# Mutating a nanobody against ribosomal protein uL29

The target was large ribosomal subunit protein uL29 from Myxococcia.

Target sequence: MIAKELRTKDDKELNVLLAEARSKLFDHKIKNGIHQLVDVSQIRKTRREIARIETILRSREIAKASQAEQE

Starting nanobody, numbered sequentially along the chain: QVQLVESGGGLVQAGASLRLSCAASGSISDIYIVGYGWYRQAPGKQRELVAAINGLGERTNYADSVKGRFTISRDRAKNMVYLQMNSLKPEDTAVYYCNFFYYYNLRFKESWGQGTQVTVSS

Modelled complex:
Amino acid sequence: MIAKELRTKDDKELNVLLAEARSKLFDHKIKNGIHQLVDVSQIRKTRREIARIETILRSREIAKASQAEQE
Amino acid sequence: QVQLVESGGGLVQAGASLRLSCAASGSISDIYIVGYGWYRQAPGKQRELVAAINGLGERTNYADSVKGRFTISRDRAKNMVYLQMNSLKPEDTAVYYCNFFYYYNLRFKESWGQGTQVTVSS
């Protein structure tokens, strides 16, 4: 999912997507540890998705903190 | 840093049951926890995965040697992970370690407990 689509989602939706992506990454880690075939491109794709979601959530947290200081 | 403490180990006879618990303490948000595991290490052997459960609790994995006898579960509200061990065999004798997996700041990190001894006699 691209950043433009992710920015249309609220924080609750983004946290759900983040939890799903993190669980997928764990599943790949466990499969690798038991010598199952692991698609490295899917690991990289999942890490990039996590990074995009975290970036959006972090920017929203900074905006909220700036507004709270002005009040 | 999360600190993990295992409990529930002991000496039991073959066929008995034990329930291991793993308590987490420290300062980390549970949103960074991506999964949980129980490992064991018998003397002279390598540490092996026994059971794992992902952070959503939707997927579990078991070693073939314990499948059908052991069940991993977690209580997210209490930051607890459990291993129910039924129909114990002498081959299950080992030090059991719990492990929490984190994905934070673009890195996988793990926290390990000190271990709890399980001894199963004939």
């Amino acid at each position: 999912m691209i950043a433009k689509e992710l920015r249309t989602k609220d924080d609750k939706e983004l946290n759900v997507l983040l939890a799903e992506a993190r669980s997928k990454l764990f599943d790949h880690k466990i499969k690798n540890g038991i010598h199952q075939l692991v698609d490295v491109s899917q690991i990289r794709k999942t890490r990039r998705e996590i990074a995009r979601i975290e970036t959006i959530l972090r920017s929203r947290e900074i905006a909220k903190a700036s507004q709270a200081e002005q009040e | 840093q999360v600190q993990l403490v295992e409990s529930g180990g002991g000496l039991v006879q073959a066929g008995a049951s034990l329930r291991l618990s793993c308590a987490a303490s420290g300062s980390i948000s549970d949103i960074y926890i991506v999964g949980y595991g129980w490992y064991r290490q018998a003397p002279g052997k390598q540490r092996e995965l026994v059971a794992a459960i992902n952070g959503l609790g939707e997927r579990t994995n078991y070693a073939d040697s314990v499948k059908g006898r052991f069940t991993i579960s977690r209580d997210r509200a209490k930051n607890m992970v459990y291993l129910q061990m039924n129909s114990l065999k002498p081959e299950d004798t080992a030090v059991y370690y719990c492990n929490f997996f984190y994905y934070y700041n673009l890195r996988f990190k793990e926290s390990w407990g000190q271990g709890t001894q399980v001894t199963v006699s004939s």

All structures and binding changes described here are computational predictions, not experimental observations.

## 1. Gly35 and Tyr36

The first variant put isoleucine in place of Gly35 and phenylalanine in place of Tyr36. Both original CDR1 residues only grazed the target's Phe26.

The pair was predicted to be severely damaging, and the nanobody could not be placed reliably on the target. A branched side chain may not fit where glycine sat, though the two mutations were not separated. The starting sequence remained the working design.

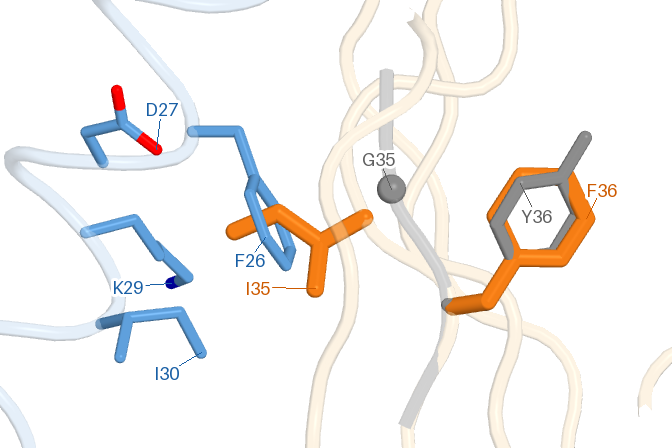
Isoleucine at 35 and phenylalanine at 36, overlaid on the earlier pose near target Phe26 and Ile30, with old side chains gray, new ones orange and target residues blue. Here and below, any dashes link polar atoms that lie close in one sampled model; some don't hold up in repeat predictions, and the text doesn't count them.

## 2. Tyr103 and Asn105

In CDR3, phenylalanine went in place of Tyr103, which lightly touched the target's Arg22 and Ile50. Glycine went in place of Asn105, which had no lasting contact.

Predicted binding was improved, and this became the working design. Phe103 settled against target Arg22, Leu25 and Ile50, while Gly105 brushed Arg22 and Glu54. In CDR2, Asn54 gained hydrogen bonds to the target's Ser23 and Asp27. Dropping the hydroxyl may have suited a largely nonpolar patch, and glycine may have relaxed the loop, but neither can take the credit alone.

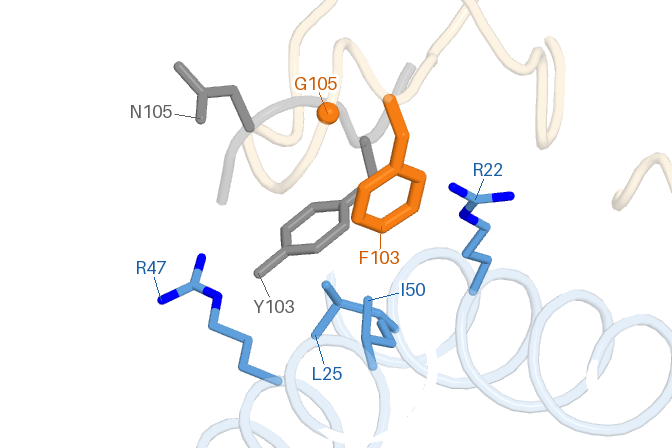
Phenylalanine at 103 and glycine at 105, with target Arg22, Leu25 and Ile50.

## 3. Tyr32 and Phe101

This variant had phenylalanine in place of Tyr32, which rested on target Arg22, and glycine in place of Phe101, which lay against target Phe26, Lys29 and Ile30.

The combination was predicted to be deleterious and was dropped. Phe32 still met Arg22, but Gly101 held no steady contact. Losing the central ring was the likelier cause, and a new salt bridge from the binder's Glu110 to target Lys29 did not make up the difference.

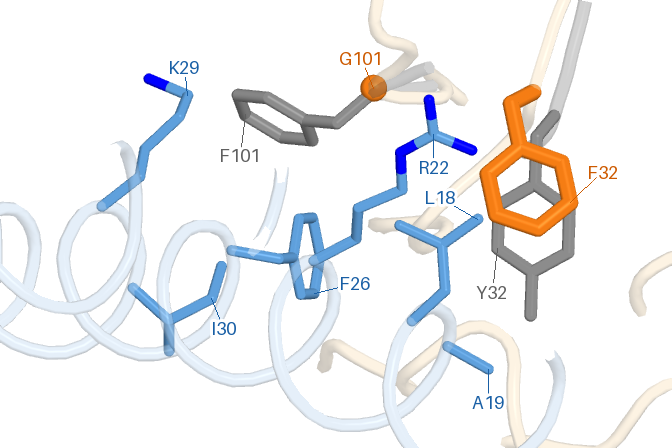
Phenylalanine at 32 and glycine at 101, with target Arg22, Phe26, Lys29 and Ile30.

## 4. Asn54

Glutamate was tried in place of the binder's Asn54. The asparagine leaned on target Phe26 and hydrogen-bonded to Asp27 and to both the side chain and backbone of Ser23.

Predicted binding was reduced, so asparagine stayed. Glutamate kept the Phe26 contact but none of the hydrogen bonds, and the binder's Leu56 left target Ala19 and Glu20. A short amide that can both donate and accept hydrogen bonds probably suits this spot better than a longer acid near Asp27.

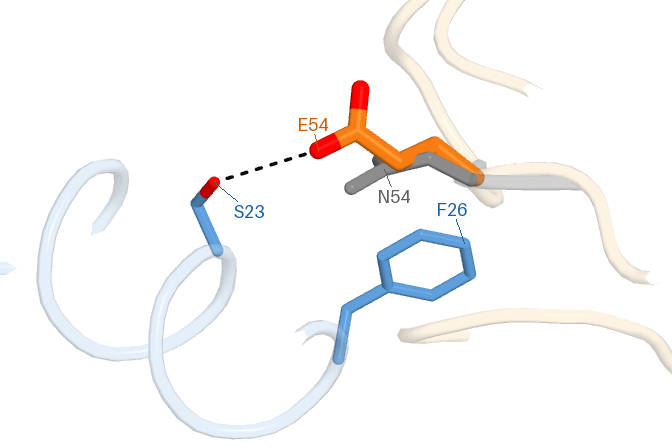
Glutamate at 54 with target Ser23 and Phe26, the old binder overlaid on the new pose.

## 5. Ile28 and Lys109

Next came leucine in place of Ile28 in CDR1 and arginine in place of Lys109 in CDR3. Neither original residue consistently reached the target.

The pair was predicted to be neutral and was not kept. The new side chains also stayed off the target, yet the pose shifted. The framework gained contacts with target Gly33 and His35, while others were lost at Arg22, Ser23 and Ile30. These gains and losses may have roughly cancelled.

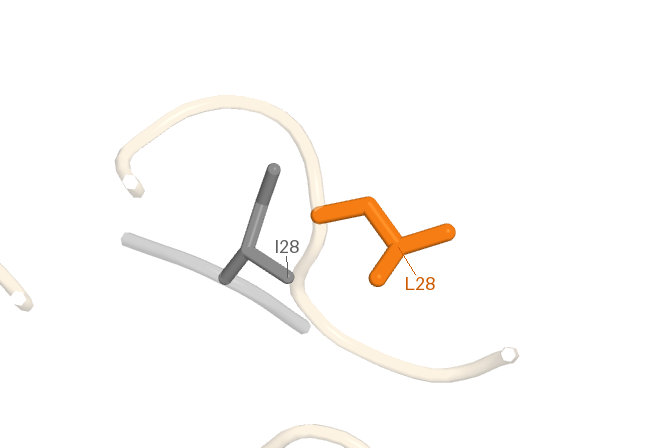
Leucine at 28, with the old binder overlaid on the new pose and no target residue close enough to draw.

## 6. Asn61

Valine went in place of Asn61, a CDR2 residue that sat against the target's Ile30.

The mutation was predicted to be damaging and was set aside, even though valine reached both Ile30 and Ile34 of the target. Elsewhere, the binder's Asn54 lost its bond to the Ser23 backbone, Leu56 left Glu20, and Phe101 left Ile30. The added nonpolar contact may have come at the cost of how the neighbouring loops were seated.

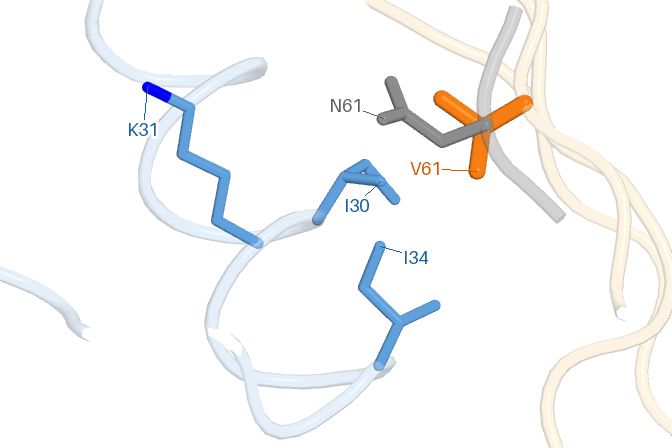
Valine at 61, with target Ile30, Lys31 and Ile34.

## 7. Asn54 and Leu56

This variant put tyrosine in place of Asn54, the hydrogen-bonding partner of target Ser23 and Asp27. It also put glycine in place of Leu56, which covered target Ala19, Glu20 and Ser23.

Predicted binding was sharply reduced, with no dependable pose, and both mutations were discarded. A bulky ring could have disrupted the hydrogen bonds while glycine removed the packing beside them, but their shares are unknown.

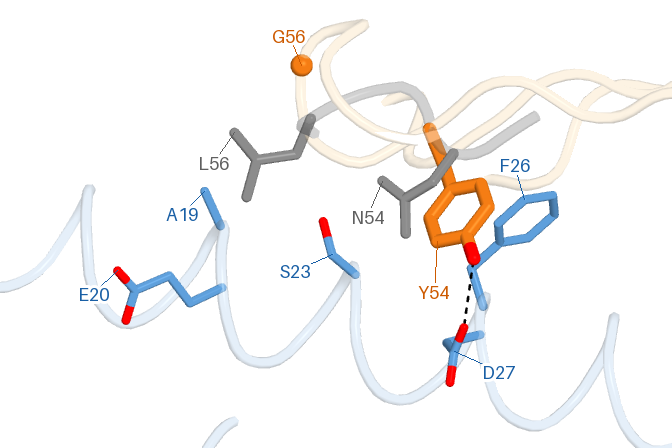
Tyrosine at 54 and glycine at 56, with target Ala19, Glu20, Ser23, Phe26 and Asp27.

## 8. Arg59

Isoleucine was placed at CDR2 position 59, in place of an arginine that hydrogen-bonded to target Ser23 and formed a salt bridge with Asp27.

This was predicted to be deleterious, and arginine was retained. Isoleucine made no lasting contact, and the binder's Asn54 lost its bond to the Ser23 backbone. A wholly nonpolar side chain may have unsettled this polar corner, so the missing salt bridge need not be the explanation.

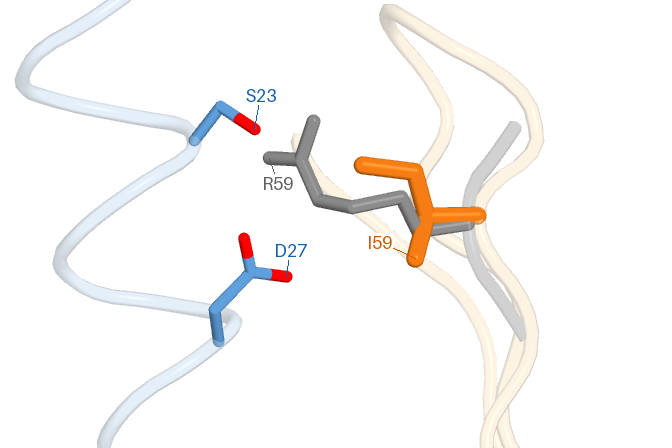
Isoleucine at 59, with target Ser23 and Asp27.

## 9. Gly35

The only mutation here was leucine in place of Gly35, at the edge of the target's Phe26.

It was predicted to be strongly deleterious, left no credible pose and was rejected. With nothing else changed, the result pointed to position 35 itself. Glycine may leave room for Phe26 or permit a backbone shape the nanobody needs. A residue with little contact can still be hard to replace.

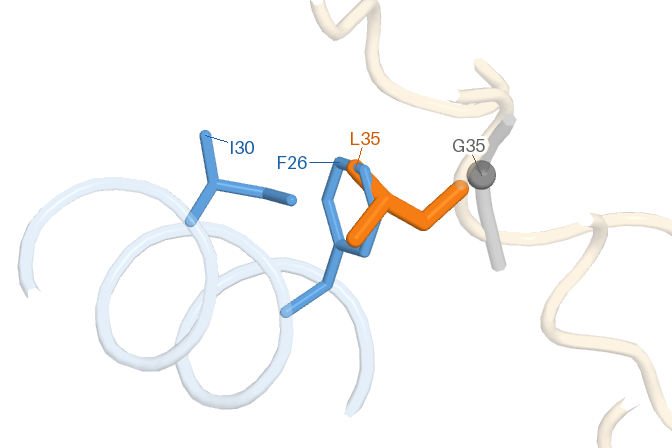
Leucine at 35, overlaid on the earlier pose beside target Phe26 and Ile30.

## 10. Phe108

In CDR3, glutamate went in place of Phe108, whose ring lay against the target's Leu25 and Lys29.

The mutation was predicted to be advantageous and joined the working design. Glu108 formed a salt bridge with target Arg47. The binder's Phe101 picked up Leu25 while leaving Ile30, and Glu110 paired with Lys29. An acid probably suited this basic part of the target, especially with another ring available to cover Leu25.

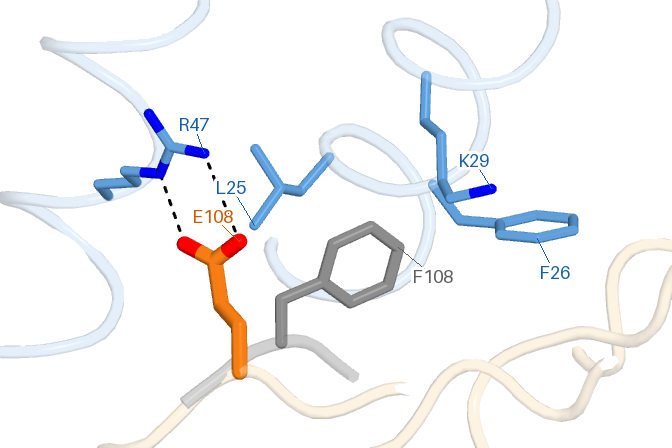
Glutamate at 108, with target Leu25, Lys29 and Arg47.

## 11. Phe103 and Leu106

Glutamate went in place of Phe103, which contacted target Arg22, Leu25 and Ile50. Arginine went in place of Leu106, which rested on target Ala51 and Glu54.

Predicted binding was greatly reduced, and the variant was abandoned. Glu103 made a salt bridge with Arg22, but it gave up Leu25 and Ile50 and sat near the target's acidic Glu54. Arg106 likewise ended up near target Arg58. Lost nonpolar packing and like-charge repulsion probably outweighed the new ion pair.

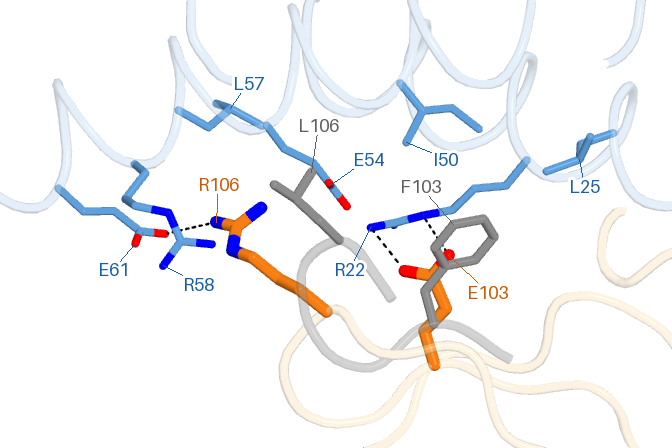
Glutamate at 103 and arginine at 106, with target Arg22, Leu25, Ile50, Glu54 and Arg58.

## 12. Tyr36

Methionine was tried in place of Tyr36, which had only a glancing contact with target Phe26.

Predicted binding was essentially unchanged, and the working design kept its tyrosine. Methionine skimmed Phe26 in the same way, suggesting that the ring contributed little to the interface.

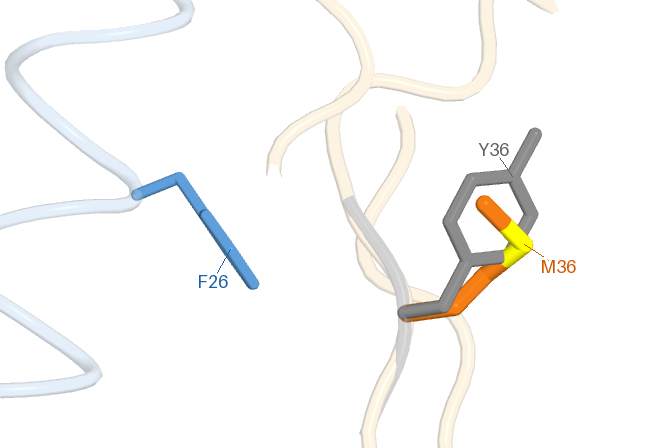
Methionine at 36, with target Phe26.

## 13. Leu56 and Asn99

This variant carried phenylalanine in place of Leu56, which lay on target Glu20 and Ser23. It also had aspartate in place of Asn99, a CDR3 residue that brushed target Lys29.

The pair was predicted to be damaging and was not adopted. Phe56 extended to Ala19, but Asp99 formed no salt bridge with Lys29, and the binder's Glu108 lost its packing against target Arg47. These contacts do not show which mutation was responsible.

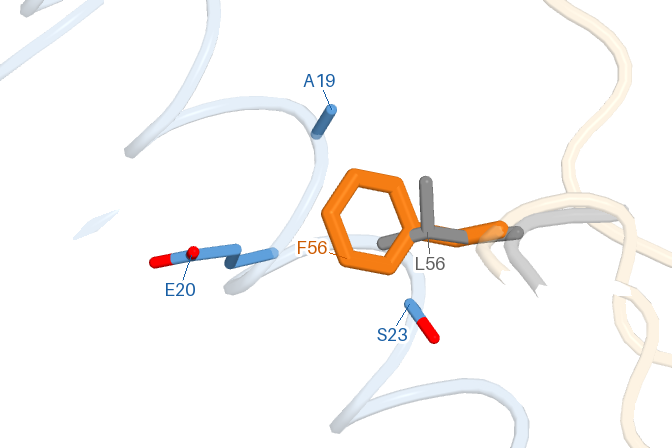
Phenylalanine at 56, with target Ala19, Glu20 and Ser23.

## 14. Tyr36 and Arg59

Asparagine went in place of Tyr36, on the fringe of target Phe26. Lysine went in place of Arg59, the partner of target Ser23 and Asp27.

Together they were predicted to be tolerated, without a gain, so the working design stood. Asn36 still grazed Phe26, while Lys59 held neither of arginine's interactions. The salt bridge thus appeared dispensable, perhaps because the binder's Asn54 kept its hydrogen bonds and moved closer against Ser23.

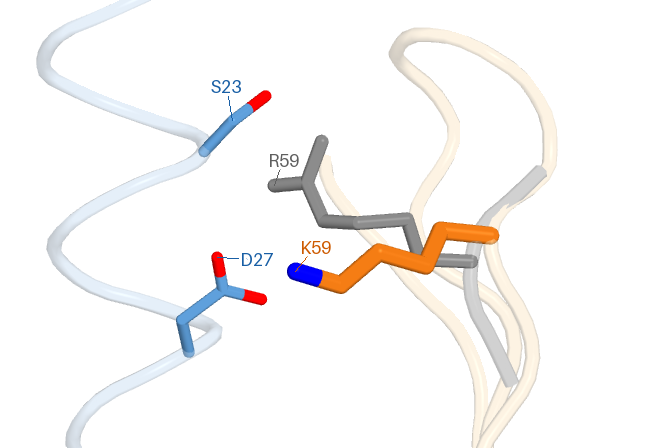
Lysine at 59, with target Ser23 and Asp27.

## 15. Glu58 and Leu106

In CDR2, glycine went in place of Glu58, which had no steady target contact. In CDR3, serine went in place of Leu106, which lay against target Ala51 and Glu54.

The pair was predicted to be beneficial, and both were carried forward. Gly58 stayed off the target and Ser106 only skimmed Glu54, but the backbone of the binder's Gly105 gained a hydrogen bond to target Arg22. A smaller neighbour may have let that backbone approach. Removing an acid from a loop facing target Glu20 and Asp27 could also have helped.

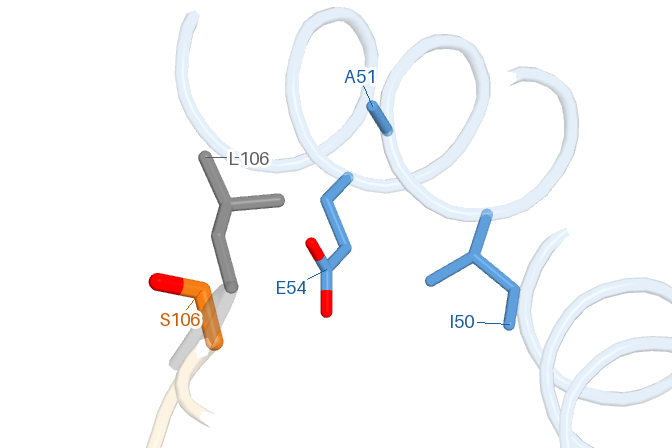
Serine at 106, with target Ile50, Ala51 and Glu54.

## 16. Gly35 and Glu110

Serine was put in place of Gly35 and glutamine in place of Glu110. The original residues lightly touched the target's Phe26 and Lys29, respectively.

Predicted binding was drastically reduced, no pose could be trusted, and neither mutation was kept. The earlier results at position 35 suggest that even serine was too much there, although removing a negative charge near Lys29 may have contributed.

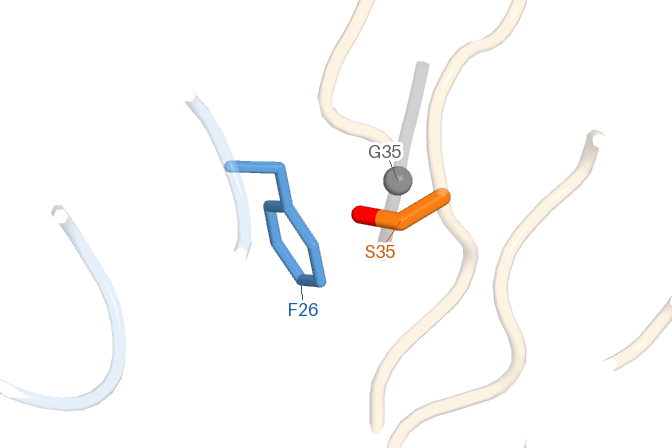
Serine at 35, with target Phe26.

## 17. Asn54 and Asn61

This variant had valine in place of Asn54, which bonded to target Ser23 and Asp27, and leucine in place of Asn61, which touched target Ile30.

It was predicted to be deleterious, so both asparagines stayed. Val54 touched Ser23 and Phe26 without hydrogen bonding, and Leu61 only grazed Ile30 and Ile34. The binder's Val34 and Ala52 both lost Phe26, and Ala52 lost Ile30 too. The nonpolar replacements seem to have loosened the central packing.

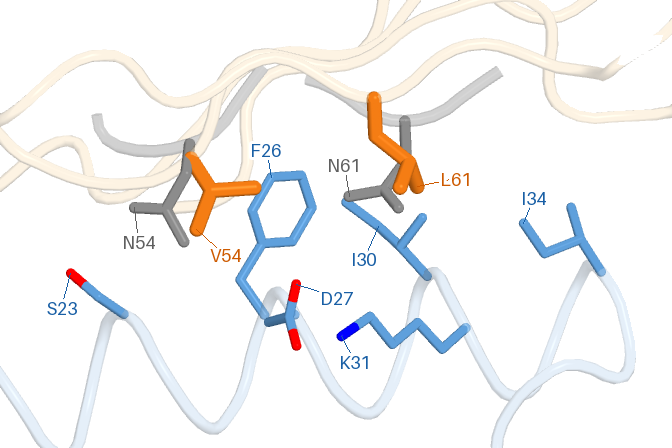
Valine at 54 and leucine at 61, with target Ser23, Phe26, Asp27, Ile30 and Ile34.

## 18. Tyr36 and Glu108

Methionine went in place of Tyr36, beside target Phe26, and tyrosine in place of Glu108, which paired with target Arg47.

The combination was predicted to be highly damaging and was discarded. Tyr108 lay against Lys29 without the Arg47 salt bridge, and the binder's Phe101 lost target Leu25. Met36 still skimmed Phe26 and had been neutral alone in an earlier working design, so position 108 was the likely cause.

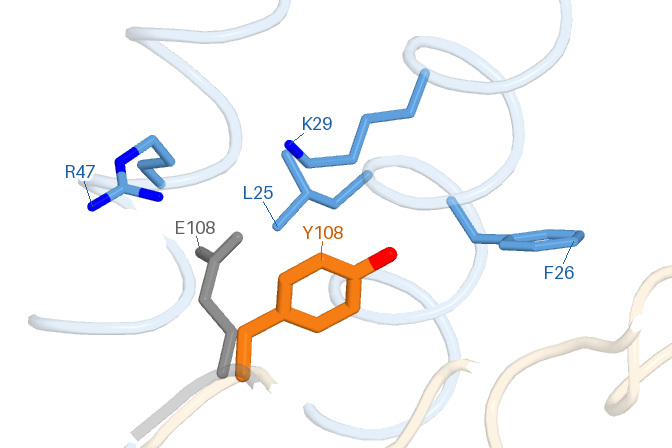
Tyrosine at 108, with target Leu25, Lys29 and Arg47.

## 19. Arg59 and Glu110

Threonine went in place of Arg59, the salt-bridge partner of target Asp27, and aspartate in place of Glu110, which brushed target Lys29.

The mutations were predicted to be neutral and were not retained. Thr59 made no steady contact, and Asp110 stayed marginal. The binder's Glu108 gained a salt bridge with Lys29, which may have offset the one lost.

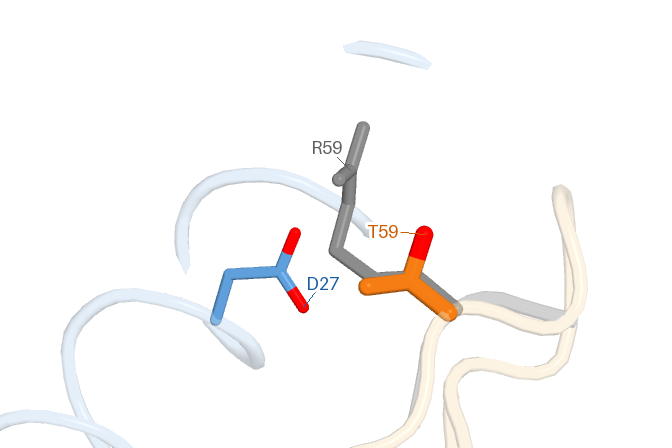
Threonine at 59, with target Asp27.

## What the predictions favor against uL29

The best design was variant 15, which carried Gly58, Phe103, Gly105, Ser106 and Glu108. Its predicted binding was greatly improved over the start, with moderate confidence in the modelled interface.

Final sequence: QVQLVESGGGLVQAGASLRLSCAASGSISDIYIVGYGWYRQAPGKQRELVAAINGLGGRTNYADSVKGRFTISRDRAKNMVYLQMNSLKPEDTAVYYCNFFYFYGSREKESWGQGTQVTVSS

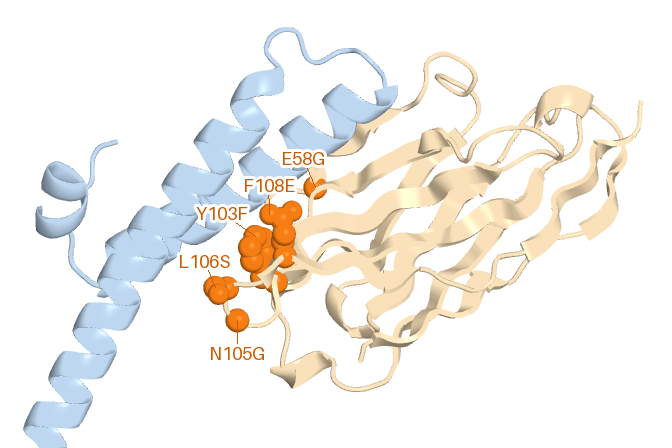
The final complex, with the target pale blue, the binder pale orange and side chains that differ from the start as orange spheres.

The predictions favored nonpolar cover for the target's helical face. The binder's Phe101 lay on Leu25, Phe26 and Lys29, and Phe103 on Arg22, Leu25 and Ile50. Binder residues Tyr32, Val34, Leu49 and Ala52 completed the packing from target Arg22 to Ile34, though the last three were never varied.

Around that core, the predictions favored specific polar partners on the binder: asparagine at 54 for target Ser23 and Asp27, and glutamate at 108 for target Arg47. Small residues at 105 and 106 accompanied a backbone hydrogen bond to target Arg22. Leu56 and Asn61 were best left alone. Binder position 36 was permissive, and 59 accepted lysine or threonine in paired variants, but not isoleucine alone.

The predictions argued against any side chain at binder position 35, stripping the ring from 101 or 103, putting an aromatic at 108, and placing like charges beside the target's Glu54 or Arg58.